Q: The target is a nitrogen fixation protein from Streptomycetaceae: MDEQENVAWCPSSKPDRPEAVVLGVHADSDGLSYLDTPVPAAEATVFLPVDVLPTKAIRFAAHCYAECAQRVGDDCGLVTKVARHAPSVEESSLPKCHLRPRCKWWQQTGIDACRRCPLVVHDVKVGDELTMRIANPNVAADEV

The starting binder is a nanobody: EVQLVESGGGLVQAGGSLRLSCVASGITSRLLFMAWYRQPPGNERDWVATIFVSRTKYADSVKGRFTVSRDNAKNTLYLQMNSLEPEDTATYYCWDISRKIWGQGTLVTVSS

Structure prediction before any mutation:
């Protein structure tokens, strides 16, 4: 009874954790297209072409865990940087998100995180300096 | 409640073409993660194709002959089948991967 209420979830995770689920799928111009219900990550990745890096095509969610490099005390340092510095989607309404009730980014930062979450695309290795500083766990939010 | 309804099946001669439709009702989001399967008479369902946003993947047996597309405004998934052969005879199903829902199927019969 207590396991699901006490675990916060990260909306930007890798697919390899046992609890990992699909949050949505990336489109070039649309940011993130959310799924209505969670799909286990393992079930979704079998349908990808073998040459597609899963995190480039799919946004995964998994548990927020104690040894996460982005952790600052009880907070997620990544979402602090995302909410403050990342580009925001232009839509006026907040998209439906099946993760939101248990999402650490929502719990910590609210709507500011959700307006930026669709545009967080981690696997742009040669991204601009801003993107790399936001993602770097050694860069504090006021150092971005 | 989400429902998937296939249509467009029928009898066609070898070498002919058909376009199947899969219309989704009761959905609140786009059809992003979908597949086509087929079940030949007396056999198990075989994977035909998957569409994942803008990316597609096809079984080797249909590559170059079948094309999947989607019209999000109509909540409809399509399967264009060209150069049909008798071994393409099957009941064709659409499958919503995220919702784990099958359609009811549409029969395609390809005659010699």
């Amino acid at each position: 009874m207590d396991e699901q209420e006490n675990v916060a979830w990260c909306p930007s995770s890798k697919p390899d954790r046992p609890e990992a689920v699909v949050l949505g799928v990336h489109a070039d111009s649309d940011g993130l297209s959310y799924l209505d219900t969670p799909v286990p990550a393992a079930e979704a990745t079998v349908f990808l072409p073998v040459d597609v890096l899963p995190t480039k095509a799919i946004r995964f969610a998994a548990h927020c865990y104690a040894e996460c490099a982005q952790r600052v005390g009880d907070d997620c340092g990544l979402v602090t940087k995302v909410a403050r510095h990342a580009p925001s989607v232009e839509e006026s309404s907040l998209p439906k998100c099946h993760l939101r009730p248990r999402c650490k980014w929502w719990q910590q930062t609210g709507i500011d995180a959700c307006r930026r979450c669709p545009l967080v695309v981690h696997d742009v290795k040669v991204g601009d300096e801003l993107t790399m500083r936001i993602a770097n766990p050694n860069v504090a939010a006021d150092e971005v | 409640e989400v429902q998937l309804v296939e249509s467009g099946g029928g009898l066609v001669q070898a070498g002919g073409s058909l376009r199947l439709s899969c219309v989704a009702s009761g959905i609140t989001s786009r059809l992003l993660f979908m597949a086509w399967y087929r079940q030949p008479p007396g056999n198990e369902r075989d994977w035909v194709a998957t569409i994942f946003v803008s990316r597609t993947k096809y079984a080797d047996s249909v590559k170059g002959r079948f094309t999947v597309s989607r019209d999000n405004a109509k909540n409809t998934l399509y399967l264009q089948m060209n150069s049909l052969e008798p071994e393409d005879t099957a009941t064709y199903y659409c499958w919503d991967i995220s919702r784990k829902i099958w359609g009811q199927g549409t029969l395609v019969t390809v005659s010699s």

A: All structures and outcomes here are computed predictions, not laboratory measurements.

Q: Numbering sequentially along each chain, the first trial changes the binder's isoleucine 97 to tyrosine, in CDR3. What happens?

A: Ile97 has no contacts to describe, since the starting design cannot be placed reliably on the target. The variant scores above the start and becomes the running best. Tyr97 rests against the target's Phe47, so contact between aromatic rings may help settle the binder.

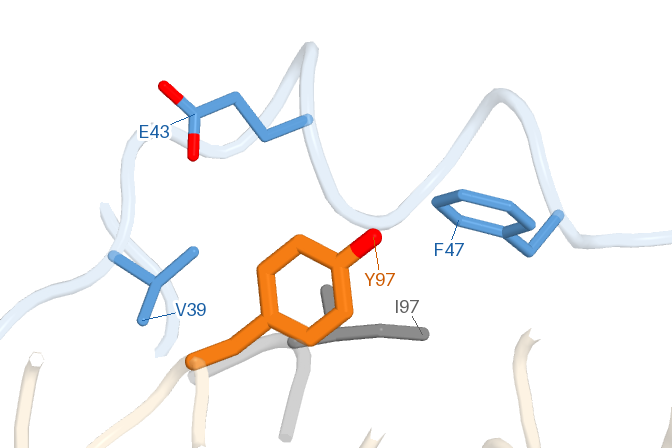
Isoleucine 97 to tyrosine, with the old side chain in gray, the new one in orange, and target residues Val39, Glu43 and Phe47 in blue. Here and below, any dashes link polar atoms that lie close in one sampled model; the discussion ignores those that don't recur across predictions.

Q: What about valine 53 to tyrosine, in CDR2?

A: Val53 touches the target's Val25. This replacement scores level with the running best, so valine stays. Tyr53 meets target His26 and Ala27 and hydrogen-bonds to the His26 backbone. However, binder Trp47 leaves target Phe47, and binder Lys100 loses its hydrogen bond to the backbone of target Pro38. The gains and losses may cancel.

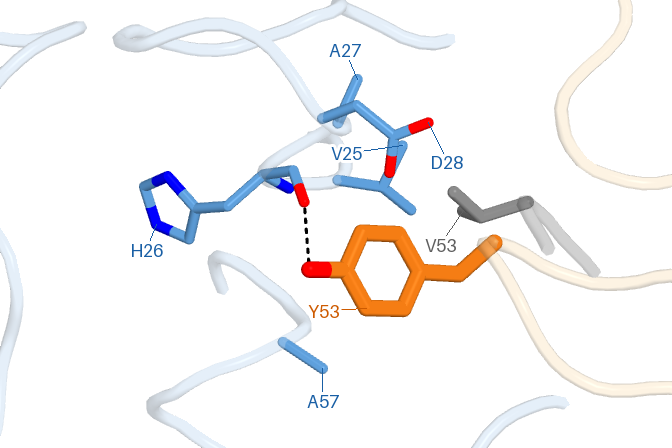
Valine 53 to tyrosine, with target Val25, His26 and Ala27.

Q: And arginine 30 to isoleucine, in CDR1?

A: Arg30 only grazes the target's Ala27 and Ser33. The variant scores below the running best and is dropped. Its position on the target is uncertain, and such faint original contacts do not explain why.

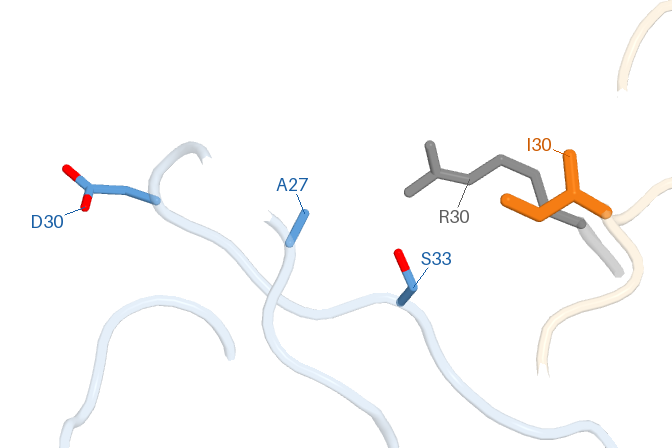
Arginine 30 to isoleucine, with target Ala27, Asp30 and Ser33.

Q: How does leucine 32 to tyrosine fare, in the same loop?

A: Leu32 lies against Val25 and Ser33, both in target strands. The result is about even with the running best, and leucine stays. Tyr32 touches the same residues, suggesting that the ring adds little in this setting.

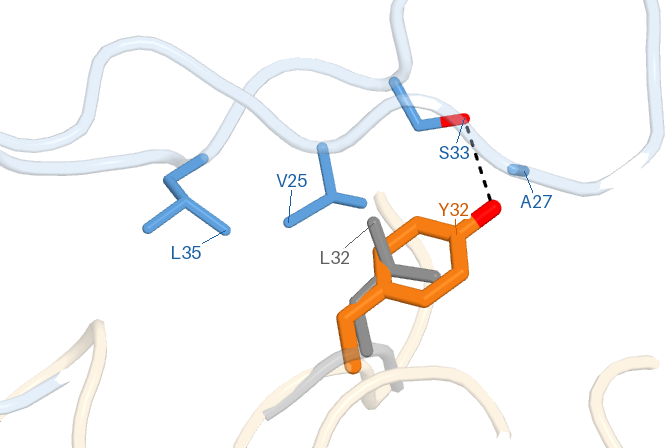
Leucine 32 to tyrosine, with target Val25, Ala27, Ser33 and Leu35.

Q: What comes of arginine 55 to leucine, in CDR2?

A: Arg55 leans on Pro49 in a target loop. The replacement scores about the same as the running best and is not kept. Leu55 reaches target Leu48 as well as Pro49, and binder Phe33 picks up target Val39. Yet binder Trp47 and Tyr97 lose target Phe47, and binder Phe52 loses target Leu48. Hydrophobic contact seems to be redistributed without net benefit.

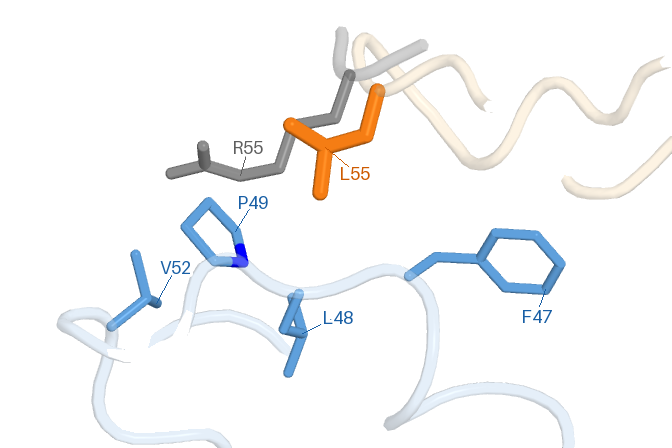
Arginine 55 to leucine, with target Phe47, Leu48 and Pro49.

Q: What does phenylalanine 33 to asparagine do, in CDR1?

A: Phe33 sits against Ala44 and Phe47 on a target helix. With asparagine, the design scores below the running best and is set aside. No dependable binding arrangement emerges, plausibly because a small polar amide cannot cover this nonpolar surface as the ring does.

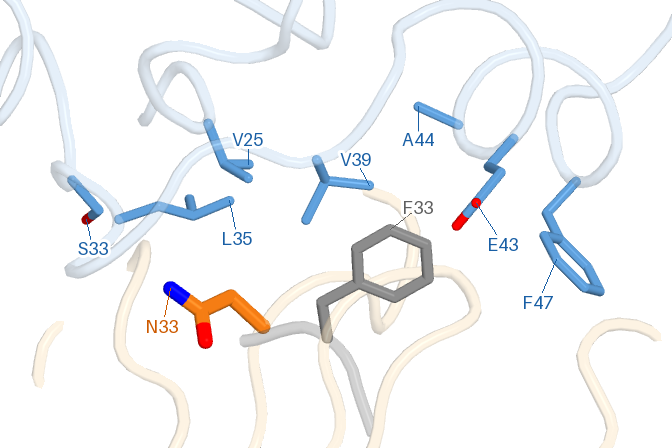
Phenylalanine 33 to asparagine, with target residues including Val39, Ala44 and Phe47.

Q: And lysine 57 to arginine, in CDR2?

A: Lys57 hydrogen-bonds to the backbone of target Val46 and lies along target Phe47. The variant roughly ties with the running best, so lysine remains. Arg57 makes the same contacts, while binder Phe33 gains target Val39 and binder Phe52 loses target Leu48. Either long, positively charged side chain apparently serves.

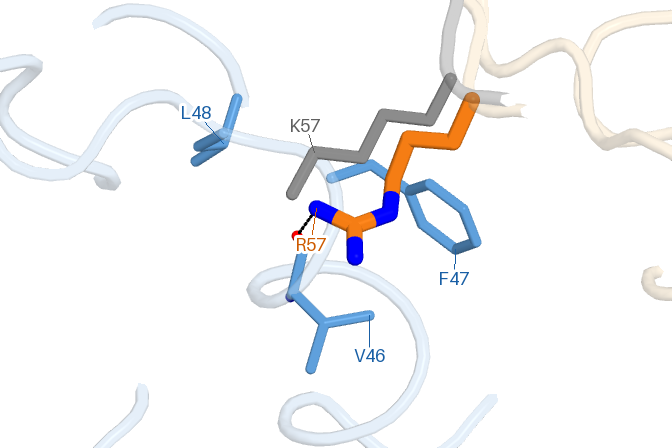
Lysine 57 to arginine, with target Val46, Phe47 and Leu48.

Q: What happens with serine 98 to leucine, in CDR3?

A: Ser98 touches target Leu35, and its backbone hydrogen-bonds to the backbone and side chain of target Thr37. The replacement scores below the running best and is discarded. The binder can no longer be placed with confidence. A bulkier side chain may hinder the close backbone approach to this target loop.

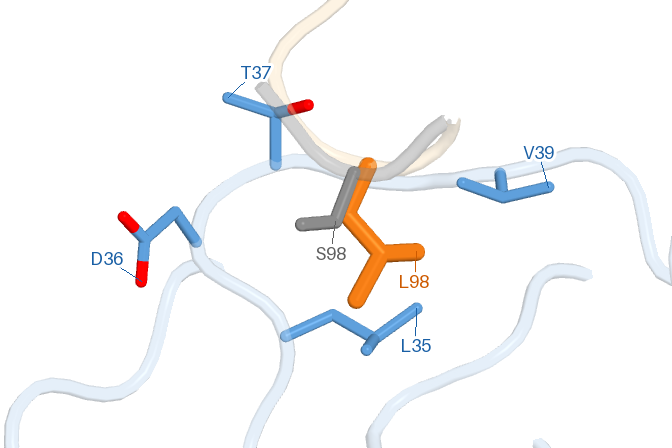
Serine 98 to leucine, overlaid on the earlier design's pose, with target Leu35, Asp36, Thr37 and Val39.

Q: How about arginine 55 to asparagine, in CDR2?

A: Arg55 still rests on target Pro49. This design scores far above the running best and takes its place. Asn55 keeps the Pro49 contact, binder Ser98 gains a hydrogen bond to the backbone of target Asp36, and binder Tyr97 loses touch with target Phe47. Since leucine makes no difference here, removing the charge seems insufficient. A short polar residue may suit the loop's shape, though the contacts do not account for so large a gain.

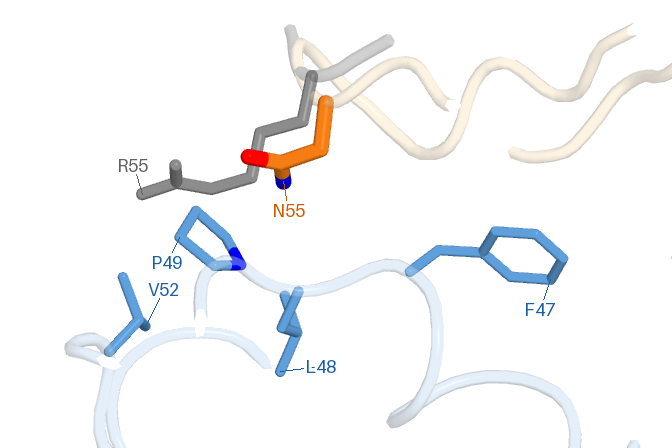
Arginine 55 to asparagine, with target Phe47, Leu48 and Pro49.

Q: With Asn55 in place, what does leucine 32 to tyrosine do?

A: Leu32 now contacts target Val25, Ser33 and Leu35. This time tyrosine scores above the running best and is carried forward. It keeps Val25 and Ser33 and trades Leu35 for target Ala27. The same replacement is neutral alongside Arg55, so Asn55 may seat the binder in a way that lets the ring fit usefully against the strands.

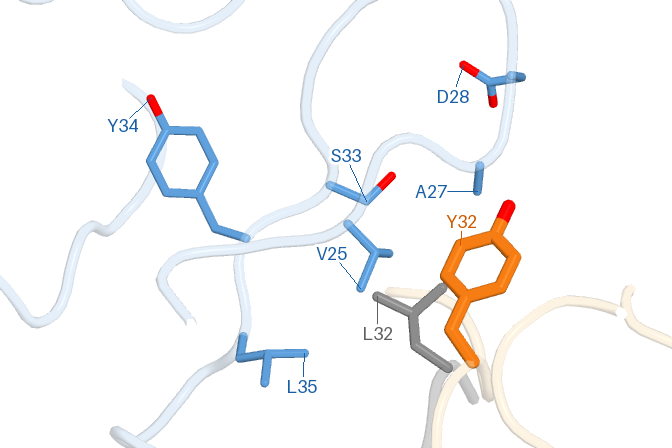
Leucine 32 to tyrosine, with target residues including Val25, Ala27, Ser33 and Leu35.

Q: What about phenylalanine 52 to leucine, in CDR2?

A: Phe52 nestles among the target's Val25, Phe47, Leu48 and Ile58. Scoring above the running best, the leucine variant succeeds it. Leu52 retains all of these but Phe47. Binder Arg30 gains a salt bridge with target Asp30, which binder Tyr32 now also touches and hydrogen-bonds to, while binder Val53 loses target Ala27. The smaller hydrophobic side chain may let CDR1 settle nearer that acidic residue.

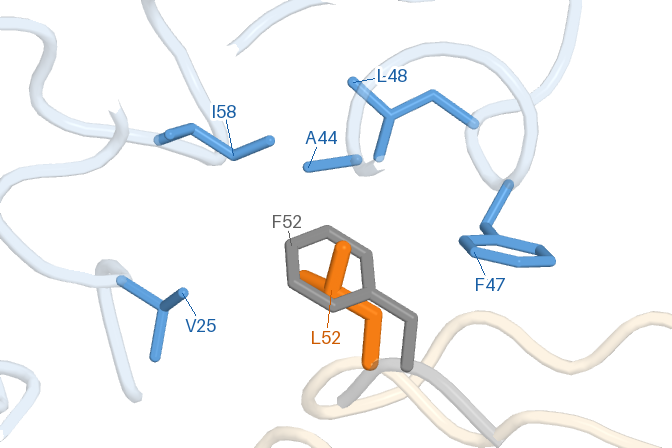
Phenylalanine 52 to leucine, with target Val25, Phe47, Leu48 and Ile58.

Q: And arginine 99 to lysine, in CDR3?

A: Arg99 lies against target Asp36 and forms a salt bridge with it. Lysine scores on a par with the running best, so arginine stays. Lys99 reproduces those contacts, suggesting that either positive group can pair with the carboxylate.

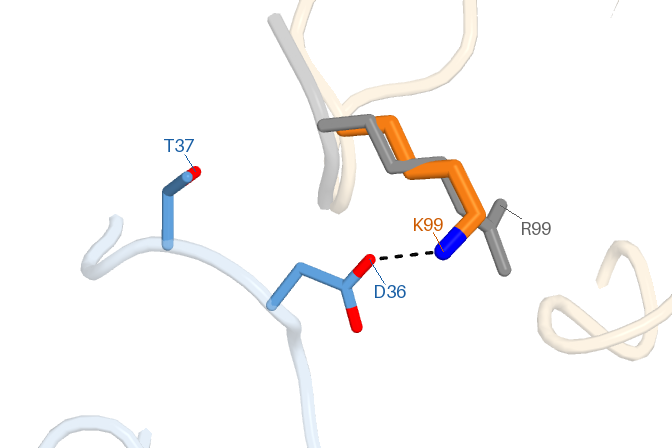
Arginine 99 to lysine, with target Asp36 and Thr37.

Q: How does serine 98 to arginine turn out?

A: Ser98 touches target Leu35 and hydrogen-bonds to the backbone of target Asp36, while its own backbone bonds to target Thr37. The variant scores below the running best and is not adopted. Arg98 keeps Leu35, hydrogen-bonds to the backbone of target Tyr34, and forms a salt bridge and a backbone pairing with Asp36. But its bonds to Thr37 disappear, as does that of binder Lys100, and binder Arg99 no longer lies snugly against Asp36. The new interactions probably fail to make up for releasing Thr37.

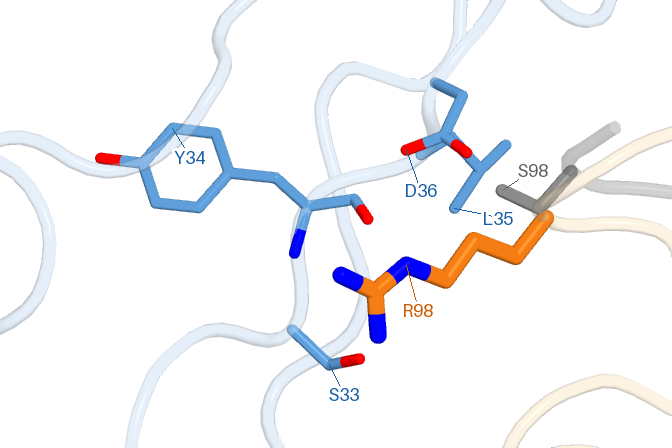
Serine 98 to arginine, with target Ser33, Tyr34, Leu35 and Asp36.

Q: What about serine 98 to tyrosine?

A: Ser98 starts with the same hold on target Leu35, Asp36 and Thr37. Tyrosine also scores below the running best, and serine remains. Tyr98 spreads over target Ser33, Tyr34 and Leu35, hydrogen-bonds to Ser33 and pairs backbones with Asp36, but gives up Thr37. Binder Phe33 gains target Val25, while binder Tyr32 loses target Asp30 and Ser33. The new ring may compete with Tyr32 for room.

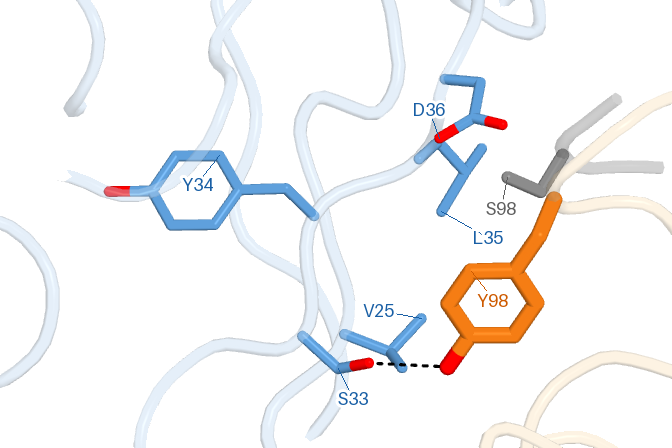
Serine 98 to tyrosine, with target Ser33, Tyr34, Leu35 and Asp36.

Q: And serine 98 to proline?

A: Ser98 uses both its hydroxyl and its backbone along the target's Leu35 to Thr37 stretch. Proline scores far below the running best and is rejected. Pro98 keeps Leu35 and a bond to the Thr37 side chain, but loses the Asp36 bond and the backbone pairing with Thr37. Binder Tyr32 also loses target Asp30, and binder Lys100 its bond to Thr37. Proline has neither a hydroxyl nor a backbone amide hydrogen to donate, which likely undermines this network.

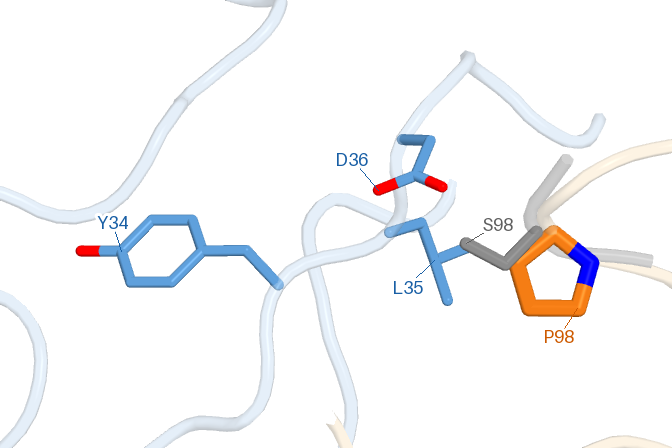
Serine 98 to proline, with target Tyr34, Leu35 and Asp36.

Q: What does tyrosine 97 to leucine do, in CDR3?

A: In the running best, Tyr97 is again in contact with target Phe47. The replacement scores far below that design, so tyrosine is retained. Leu97 merely brushes target Val39, binder Phe33 loses Phe47, and binder Tyr32 loses target Asp30. Isoleucine and leucine both trail tyrosine here, suggesting that the ring's reach and shape matter beyond hydrophobicity alone.

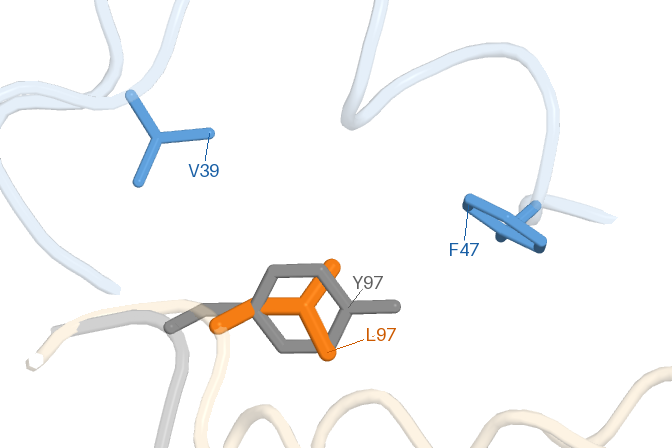
Tyrosine 97 to leucine, with target Val39 and Phe47.

Q: Which design is best overall?

A: It combines isoleucine 97 to tyrosine, arginine 55 to asparagine, leucine 32 to tyrosine and phenylalanine 52 to leucine. It scores far above the start, and its interface is predicted with confidence. Its sequence is: EVQLVESGGGLVQAGGSLRLSCVASGITSRLYFMAWYRQPPGNERDWVATILVSNTKYADSVKGRFTVSRDNAKNTLYLQMNSLEPEDTATYYCWDYSRKIWGQGTLVTVSS

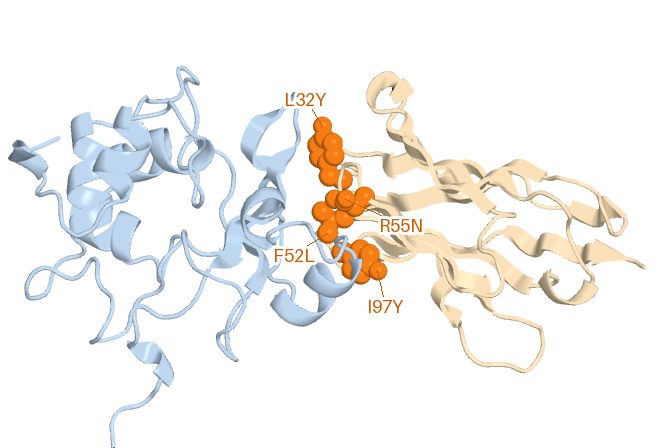
The whole final complex, with the target in pale blue, the binder in pale orange, and side chains that differ from the start as orange spheres.

Q: What does this target want from a binder?

A: The predictions favor surrounding the target's Phe47 with aromatic rings at binder positions 33 and 97, joined by the binder's Trp47, Thr50 and a lysine or arginine at 57. Nearby, they prefer leucine to phenylalanine at binder position 52, against target Val25, Leu48 and Ile58, and asparagine at 55, beside target Pro49. In that setting, binder Tyr32 and Arg30 engage target Asp30.

Along the target loop from Leu35 to Pro38, they favor hydrogen bonds from a small serine at binder position 98 and from binder Lys100, with arginine or lysine at 99 facing target Asp36. They disfavor bulky residues or proline at binder position 98, branched aliphatic residues at 97, asparagine at 33 and isoleucine at 30. Extra contacts from tyrosine at 53 or leucine at 55 come with losses elsewhere and bring no predicted advantage.